Client: The target is the phenylacetic acid degradation-like protein from Tistrella.

Target sequence: MTATIDPRIESLVRKLLIASPVARHLGITINHLAPDDVRLRLPFAMENVTVDRIVHGGVIATLADIAGATASASGVDPATVRGGATQTLVVNYLRPADGCDLETSTRVLSRSRSGTVTSVEIHDPDGQLIAQATVTSRIW

Starting binder: SSSGSAADPFASREELEAYADIFASFGLNPAMFPENEDDLSPEEREEYLAFRKRLAERAVEILLED

Modelled complex:
């Protein structure tokens, strides 16, 4: 059994990160939310393409940032942490996302008092790895 | 004092506000937050604390919206 997310933290990440203005604009939804394990969905939309039906790399980067920030926030201990924000986002674009929905998965590689390092993978509906990102959250 | 309901995971408004203050930053640019608060001038510190207060208040408003 994996841990379940603290309901207080869940309320905050759903409202502030997942339902943030940019996430709402992109139509991002949650498929799964547990500590360190965040699966978000980005629906395909023509307004999100760079050319033809290829999803824009900046939109993919935004999805990765939200997923990494949410994963970092999901495991915070409110007794010791006063805040956090994405310090560094590195995205590796591996395959074009051709007219398809995308789904994130996360794995927290490191969690300390001063930072979280999260690996975000983004897959298409066939399970092809579209992008991988490393999201470093500064924690204070 | 504390109060909560089945639909509200927070024991009190104070707890909700404390959590909102912590979690409001995670979707923001880290350049909006000082690396070391001691490096701020008095004016910069006042502005920063006012920013933190507005951020937390907005987060609370969002949490209380239907």

Consultant: All structures and binding outcomes here are computed predictions, not experimental measurements.

Client: What does Phe26 to Thr do in the binder's first helix?

Consultant: Predicted binding is reduced. Phe26 nestles among target residues including Leu17, Ala73, Val76 and Ile139, and its backbone hydrogen-bonds to that of target Gly84. With threonine, the binder has no reliable placement, probably because this short side chain cannot fill the hydrophobic pocket. The starting sequence remains the working design.

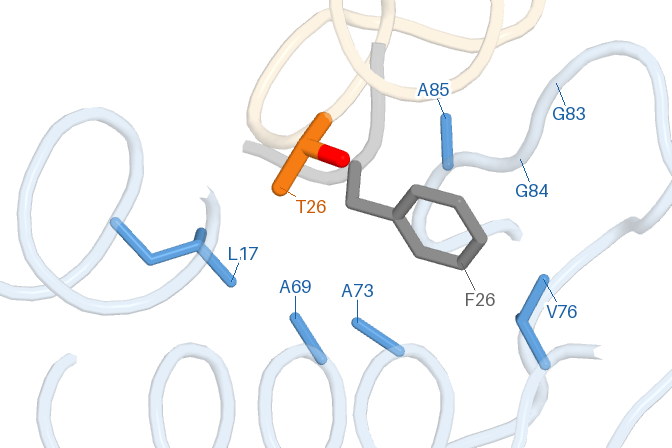
Phe26 to Thr, with the old side chain gray, the new one orange, and target residues including Leu17, Ala73 and Val76 blue. Each close-up shows one of several predicted models, with close polar atoms joined by dashes; only those that persist from model to model count as bonds in the text.

Client: And Tyr19 to Trp, in the same helix?

Consultant: Predicted binding is essentially unchanged, so tyrosine stays. It lies against target Arg8, Leu12 and Pro78 and hydrogen-bonds to Arg8. Tryptophan loses that bond but also reaches target Asp6 and Ile9, so broader packing may offset the loss.

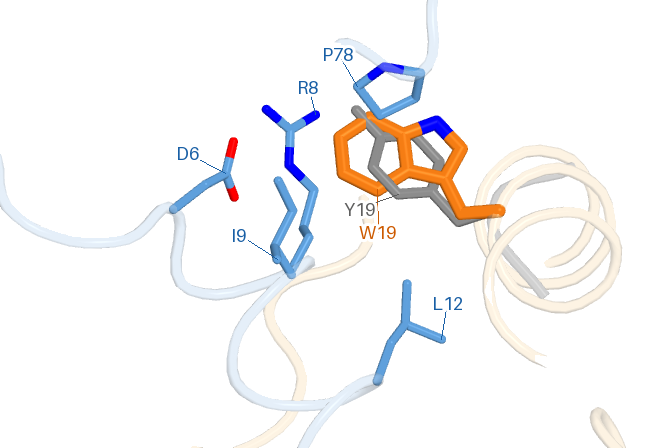
Tyr19 to Trp beside target Asp6, Arg8, Ile9, Leu12 and Pro78.

Client: What about Tyr19 to Val?

Consultant: That is a poorer predicted binder and is dropped. Valine only grazes target Leu12 and Pro78 and loses Arg8, while binder Pro9 leaves target Pro7. This position seems to need the reach of a large ring.

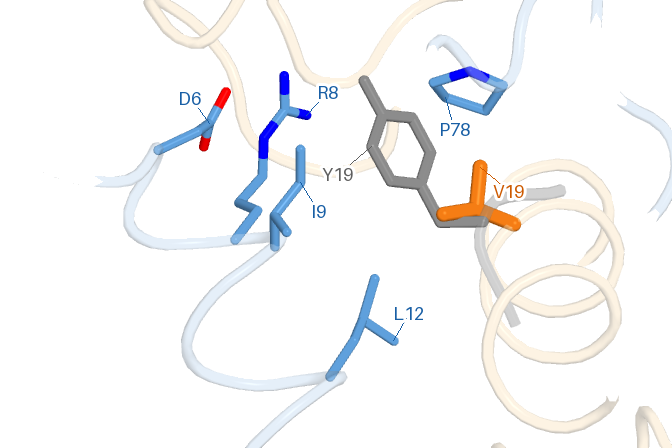
Tyr19 to Val with target Arg8, Leu12 and Pro78.

Client: How does Ser25 to Thr fare, further along that helix?

Consultant: The modelled interface improves, and Thr25 enters the working design. Like serine, it hydrogen-bonds to the target's Gly84 backbone and touches Trp140, but it also meets Gly83. Its extra methyl group plausibly adds packing without sacrificing the hydroxyl.

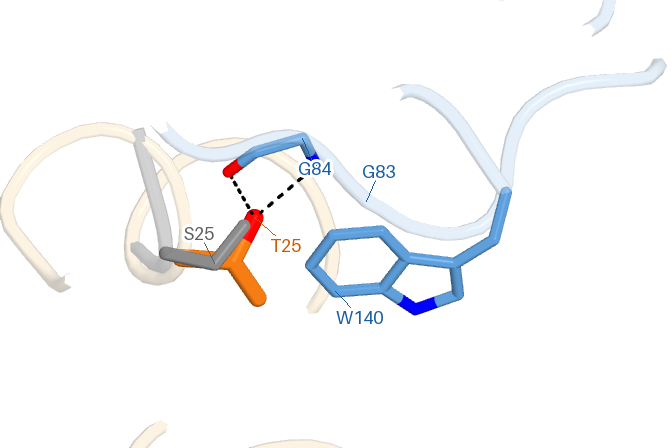
Ser25 to Thr beside target Gly83, Gly84 and Trp140.

Client: The next step pairs Thr25 to Phe with Tyr48 to Leu, in the second helix. What happens?

Consultant: Predicted binding is sharply reduced, and neither is kept. No dependable complex emerges. Phenylalanine removes the hydroxyl and may crowd target Gly83 and Trp140. Binder Tyr48 only brushes Trp140, but its replacement could also contribute.

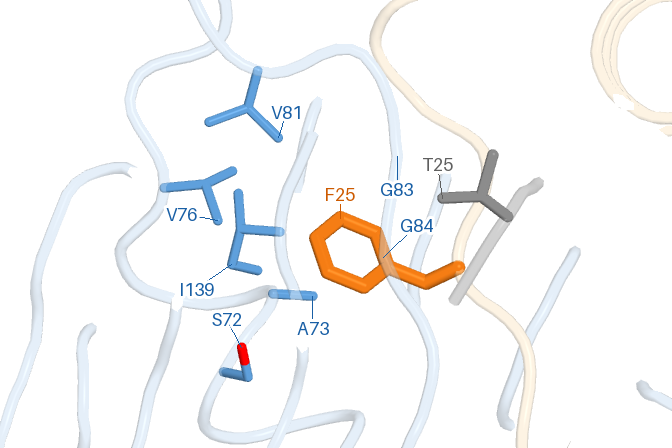
Thr25 to Phe with target residues including Val76, Gly83 and Gly84.

Client: Suppose Tyr19 to Trp comes with Leu28 to Met, in the loop after the first helix?

Consultant: Predicted binding holds about level, so the working design stands. Tryptophan again trades the bond to target Arg8 for contact with Ile9. Leu28 skims target Ala85 and Thr86, whereas Met28 forms a backbone hydrogen bond with Thr86. Binder Phe33 gains a backbone bond to target Arg138, but binder Arg52 loses its bond to target Arg82. These changes may cancel.

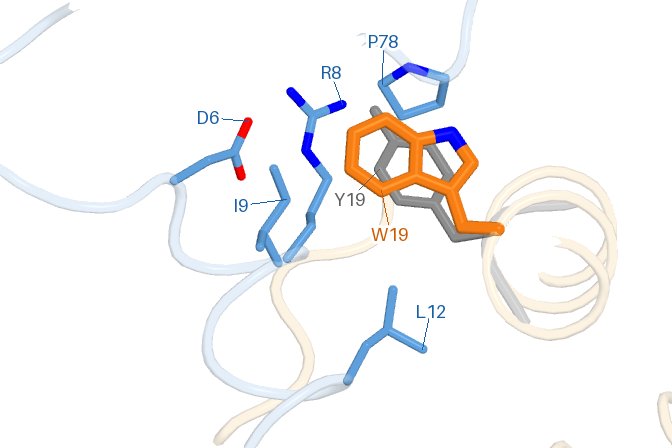
Tyr19 to Trp among target Arg8, Ile9, Leu12 and Pro78.

Client: And Ala24 to Leu, in the first helix?

Consultant: The modelled interface is about as good as before, and alanine stays. Leucine rests on target Leu16, which alanine hardly reaches. However, binder Ala59 loses Leu16 as binder Leu63 gains it, suggesting that packing is mostly redistributed.

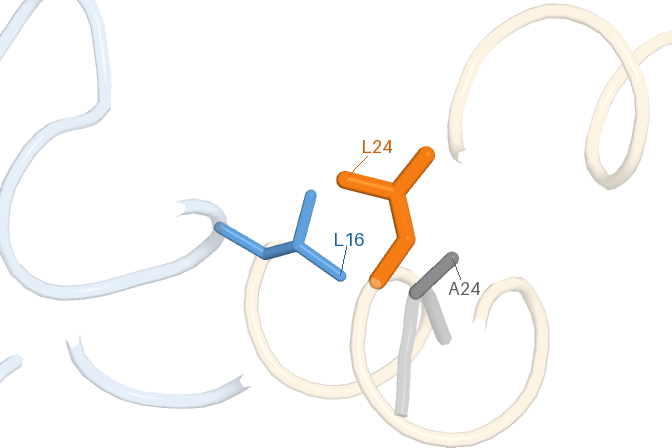
Ala24 to Leu beside target Leu16.

Client: What comes of Phe10 to Asp, in the binder's opening loop?

Consultant: It is a much poorer predicted binder and is discarded. Phe10 covers target Arg8 and Leu12, while aspartate makes no lasting contact, despite a charge that could complement arginine. Binder Pro9 also loses target Pro7 and Arg8, and binder Tyr19 loses its hydrogen bond. The ring appears to anchor this whole region.

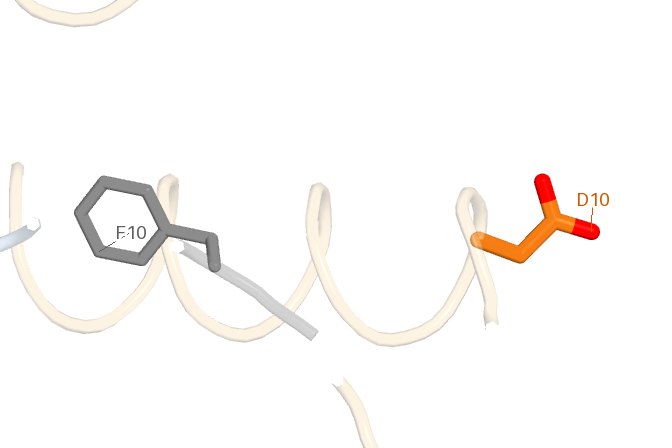
Phe10 to Asp, with the old binder laid onto the new pose and no target residue near enough to draw.

Client: How about Phe10 to Ile with Phe33 to Asp, both in loops?

Consultant: The modelled interface deteriorates badly, so both phenylalanines stay. The binder finds no convincing position once it lacks the ring against target Arg8 and Leu12 and the ring against target Trp140. Either loss could be responsible.

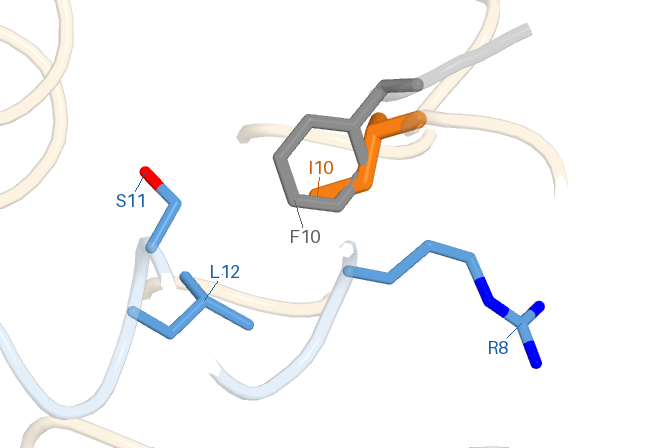
Phe10 to Ile with target Arg8, Ser11 and Leu12.

Client: What about Phe23 to Asn, in the first helix, with Leu28 to Val?

Consultant: Predicted binding is greatly reduced, and the pair is dropped. Phe23 occupies a greasy patch of target Ile9, Leu12, Ala73 and Val76. Small, polar asparagine probably suits it poorly, though the variant's placement is uncertain and valine may share the blame.

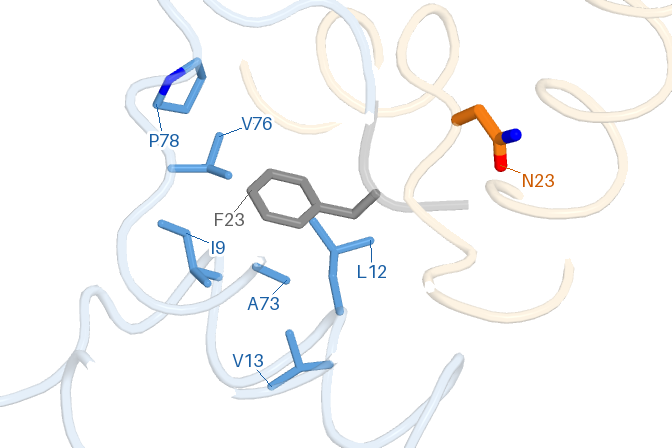
Phe23 to Asn, laid onto the earlier pose, with target Ile9, Leu12, Ala73 and Val76.

Client: And Ile22 to Phe, next door?

Consultant: This is a poorer predicted binder, so isoleucine remains. The ring keeps isoleucine's contacts with target Pro78, Val81 and Arg82 and adds Val76. But binder Phe23 and Phe26 both lose Val76, and Phe23 shifts from target Ile9 toward Val13 and Leu16. The added bulk seems to displace its neighbours.

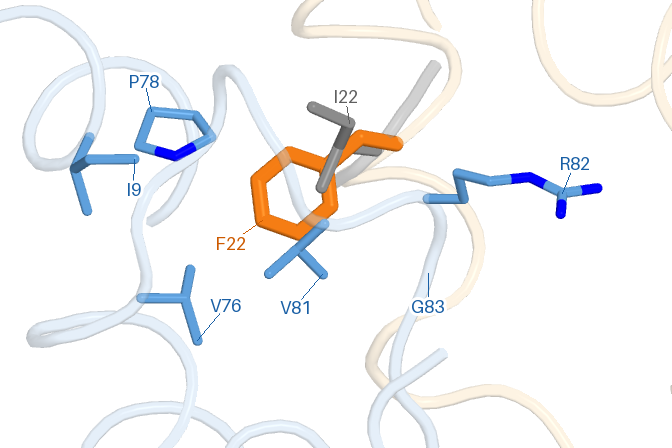
Ile22 to Phe among target Val76, Pro78, Val81 and Arg82.

Client: What does Phe26 to Met give?

Consultant: A large reduction in predicted binding, so it is not kept. Methionine preserves the backbone bond to target Gly84, but its packing shrinks to target Ala73 and Gly84. A flexible hydrophobic chain apparently cannot replace a broad ring here.

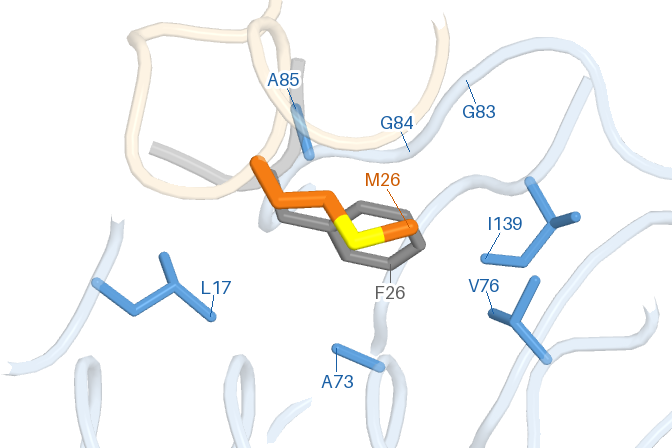
Phe26 to Met with target Leu17, Ala73, Val76, Gly84 and Ile139.

Client: And Phe26 to Tyr?

Consultant: Predicted binding is about the same, and phenylalanine stays. On the target, tyrosine keeps Ser72, Ala73 and Gly84, reaches Ala69 and adds a hydrogen bond to Ser72, while giving up Leu17, Val76, Gly83 and Ile139. Set beside threonine and methionine, it suggests that the aromatic ring is what matters.

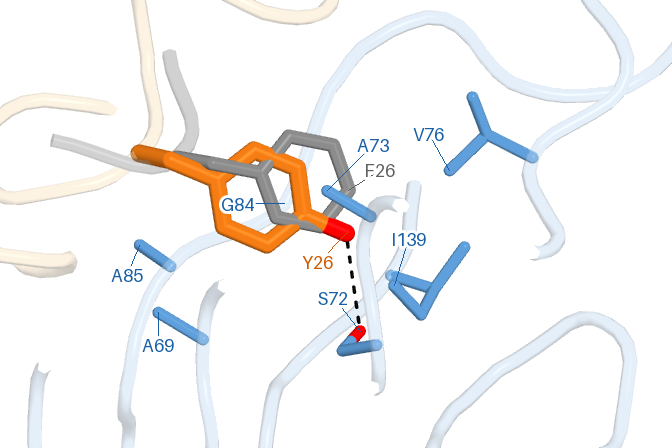
Phe26 to Tyr beside target Ala69, Ser72, Ala73 and Gly84.

Client: Next is Phe10 to Ser with Leu63 to Asp, in the second helix. How does that fare?

Consultant: The modelled interface deteriorates severely, and neither carries forward. Binder Leu63 leans on target Leu12 and Lys15, and binder Phe10 also covers Leu12. Polar replacements plausibly strip away this hydrophobic cover, but the variant has no trustworthy pose and their effects cannot be separated.

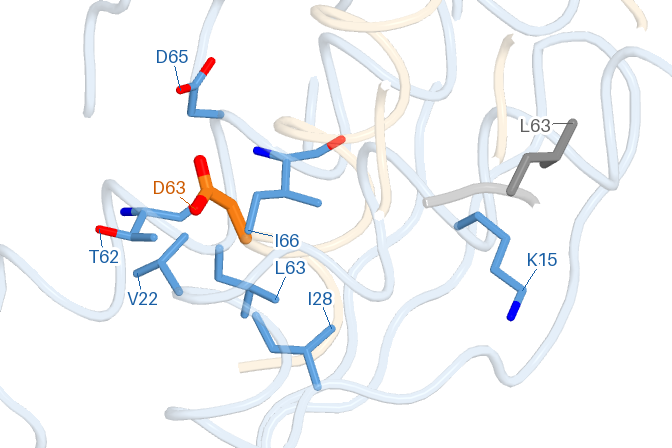
Binder Leu63 to Asp, laid onto the earlier pose, with target residues including Lys15, Val22 and Ile66.

Client: What of Phe10 to Leu with Tyr48 to Val?

Consultant: The result is a far poorer predicted binder, also set aside. It has no well-defined docking position. Leucine may not reproduce the ring's fit against target Arg8 and Leu12, or valine, which helices disfavor, may unsettle the binder near target Trp140.

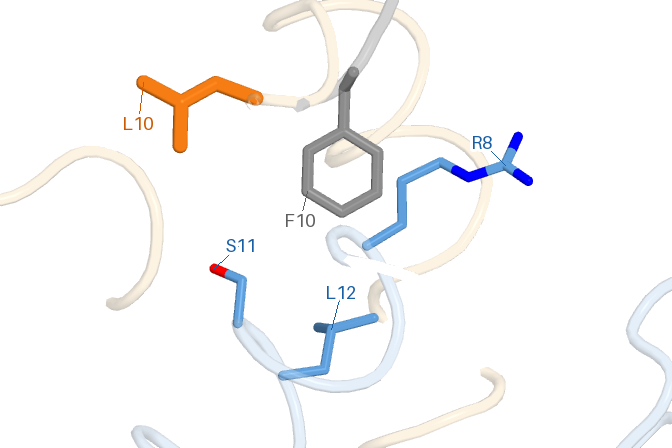
Phe10 to Leu, laid onto the earlier pose, with target Arg8, Ser11 and Leu12.

Client: And Leu28 to Phe with Asp66 to Met, at the binder's C-terminus?

Consultant: Predicted binding falls steeply, so the working design stands. Leu28 only grazes target Ala85 and Thr86, and Asp66 scarcely meets target Lys15. Such light contacts don't explain why the variant cannot be placed reliably.

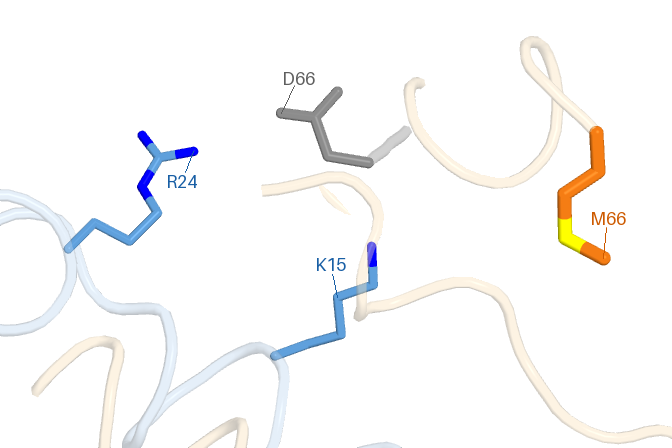
Asp66 to Met, laid onto the earlier pose, with target Lys15 and Arg24.

Client: How about Glu35 to Gln, in the middle loop, with Arg52 to Asp, in the second helix?

Consultant: Predicted binding is much reduced, and both are dropped. Glu35 barely reaches target Arg138, whereas Arg52 hydrogen-bonds to the backbone of target Arg82. Aspartate lacks arginine's length and donor groups, which might explain the absence of a clear pose, though neither mutation is tested alone.

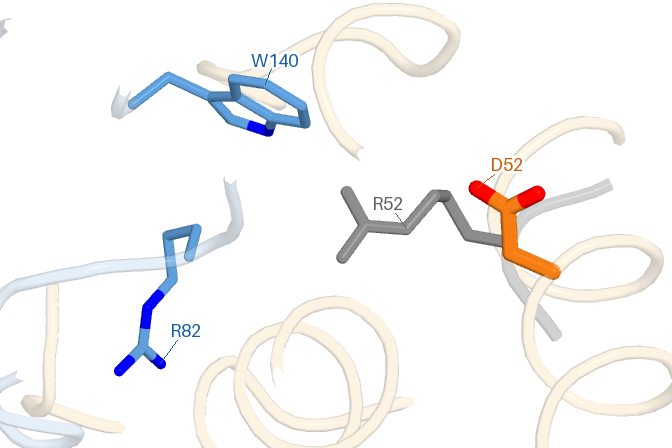
Arg52 to Asp, laid onto the earlier pose, with target Arg82 and Trp140.

Client: What happens with Asp8 to Glu, in the opening loop, and Pro30 to Ala, in the middle loop?

Consultant: This is a better predicted binder, and both join the working design. Neither residue at binder position 8 holds a steady target contact. Pro30 rests on target Ala85, Thr86 and Gln87, whereas Ala30 touches target Gln87 and Arg138, and its backbone hydrogen-bonds to Arg138 and the Thr86 backbone. Binder Leu28 also gains a backbone bond to Thr86, and binder Phe33 reaches Ala85. Alanine supplies the backbone NH that proline lacks, a plausible cause, although this step doesn't isolate it.

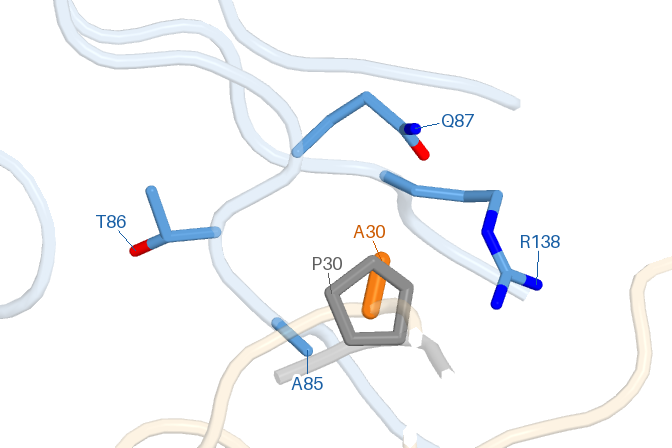
Pro30 to Ala beside target Ala85, Thr86, Gln87 and Arg138.

Client: Which design is best overall?

Consultant: The one carrying Asp8 to Glu, Ser25 to Thr and Pro30 to Ala. It is a far better predicted binder than the start, with a confidently modelled interface.

Final sequence: SSSGSAAEPFASREELEAYADIFATFGLNAAMFPENEDDLSPEEREEYLAFRKRLAERAVEILLED

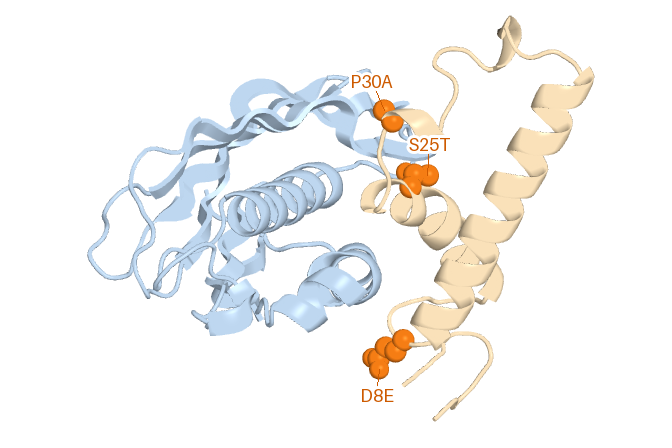
The whole final complex, with the target pale blue, the binder pale orange and side chains that differ from the start as orange spheres.

Client: So what does this target want from a binder?

Consultant: The predictions favor aromatic residues on its hydrophobic surface: Phe or Tyr at binder position 26 by target Ala73, Tyr or Trp at 19, and Phe at 10 over target Arg8 and Leu12. Binder Phe23, Phe33, Arg52 and Leu63 also look worth keeping, though their evidence comes from paired mutations.

Along target Gly83 to Gln87, they favor compact side chains and hydrogen bonds to the backbone, with Thr at binder position 25 and probably Ala rather than Pro at 30. They argue against non-aromatic replacements for the anchoring rings, and against a bulky ring at 22 or, less certainly, 25. An added contact seems to offer little when it costs an existing one.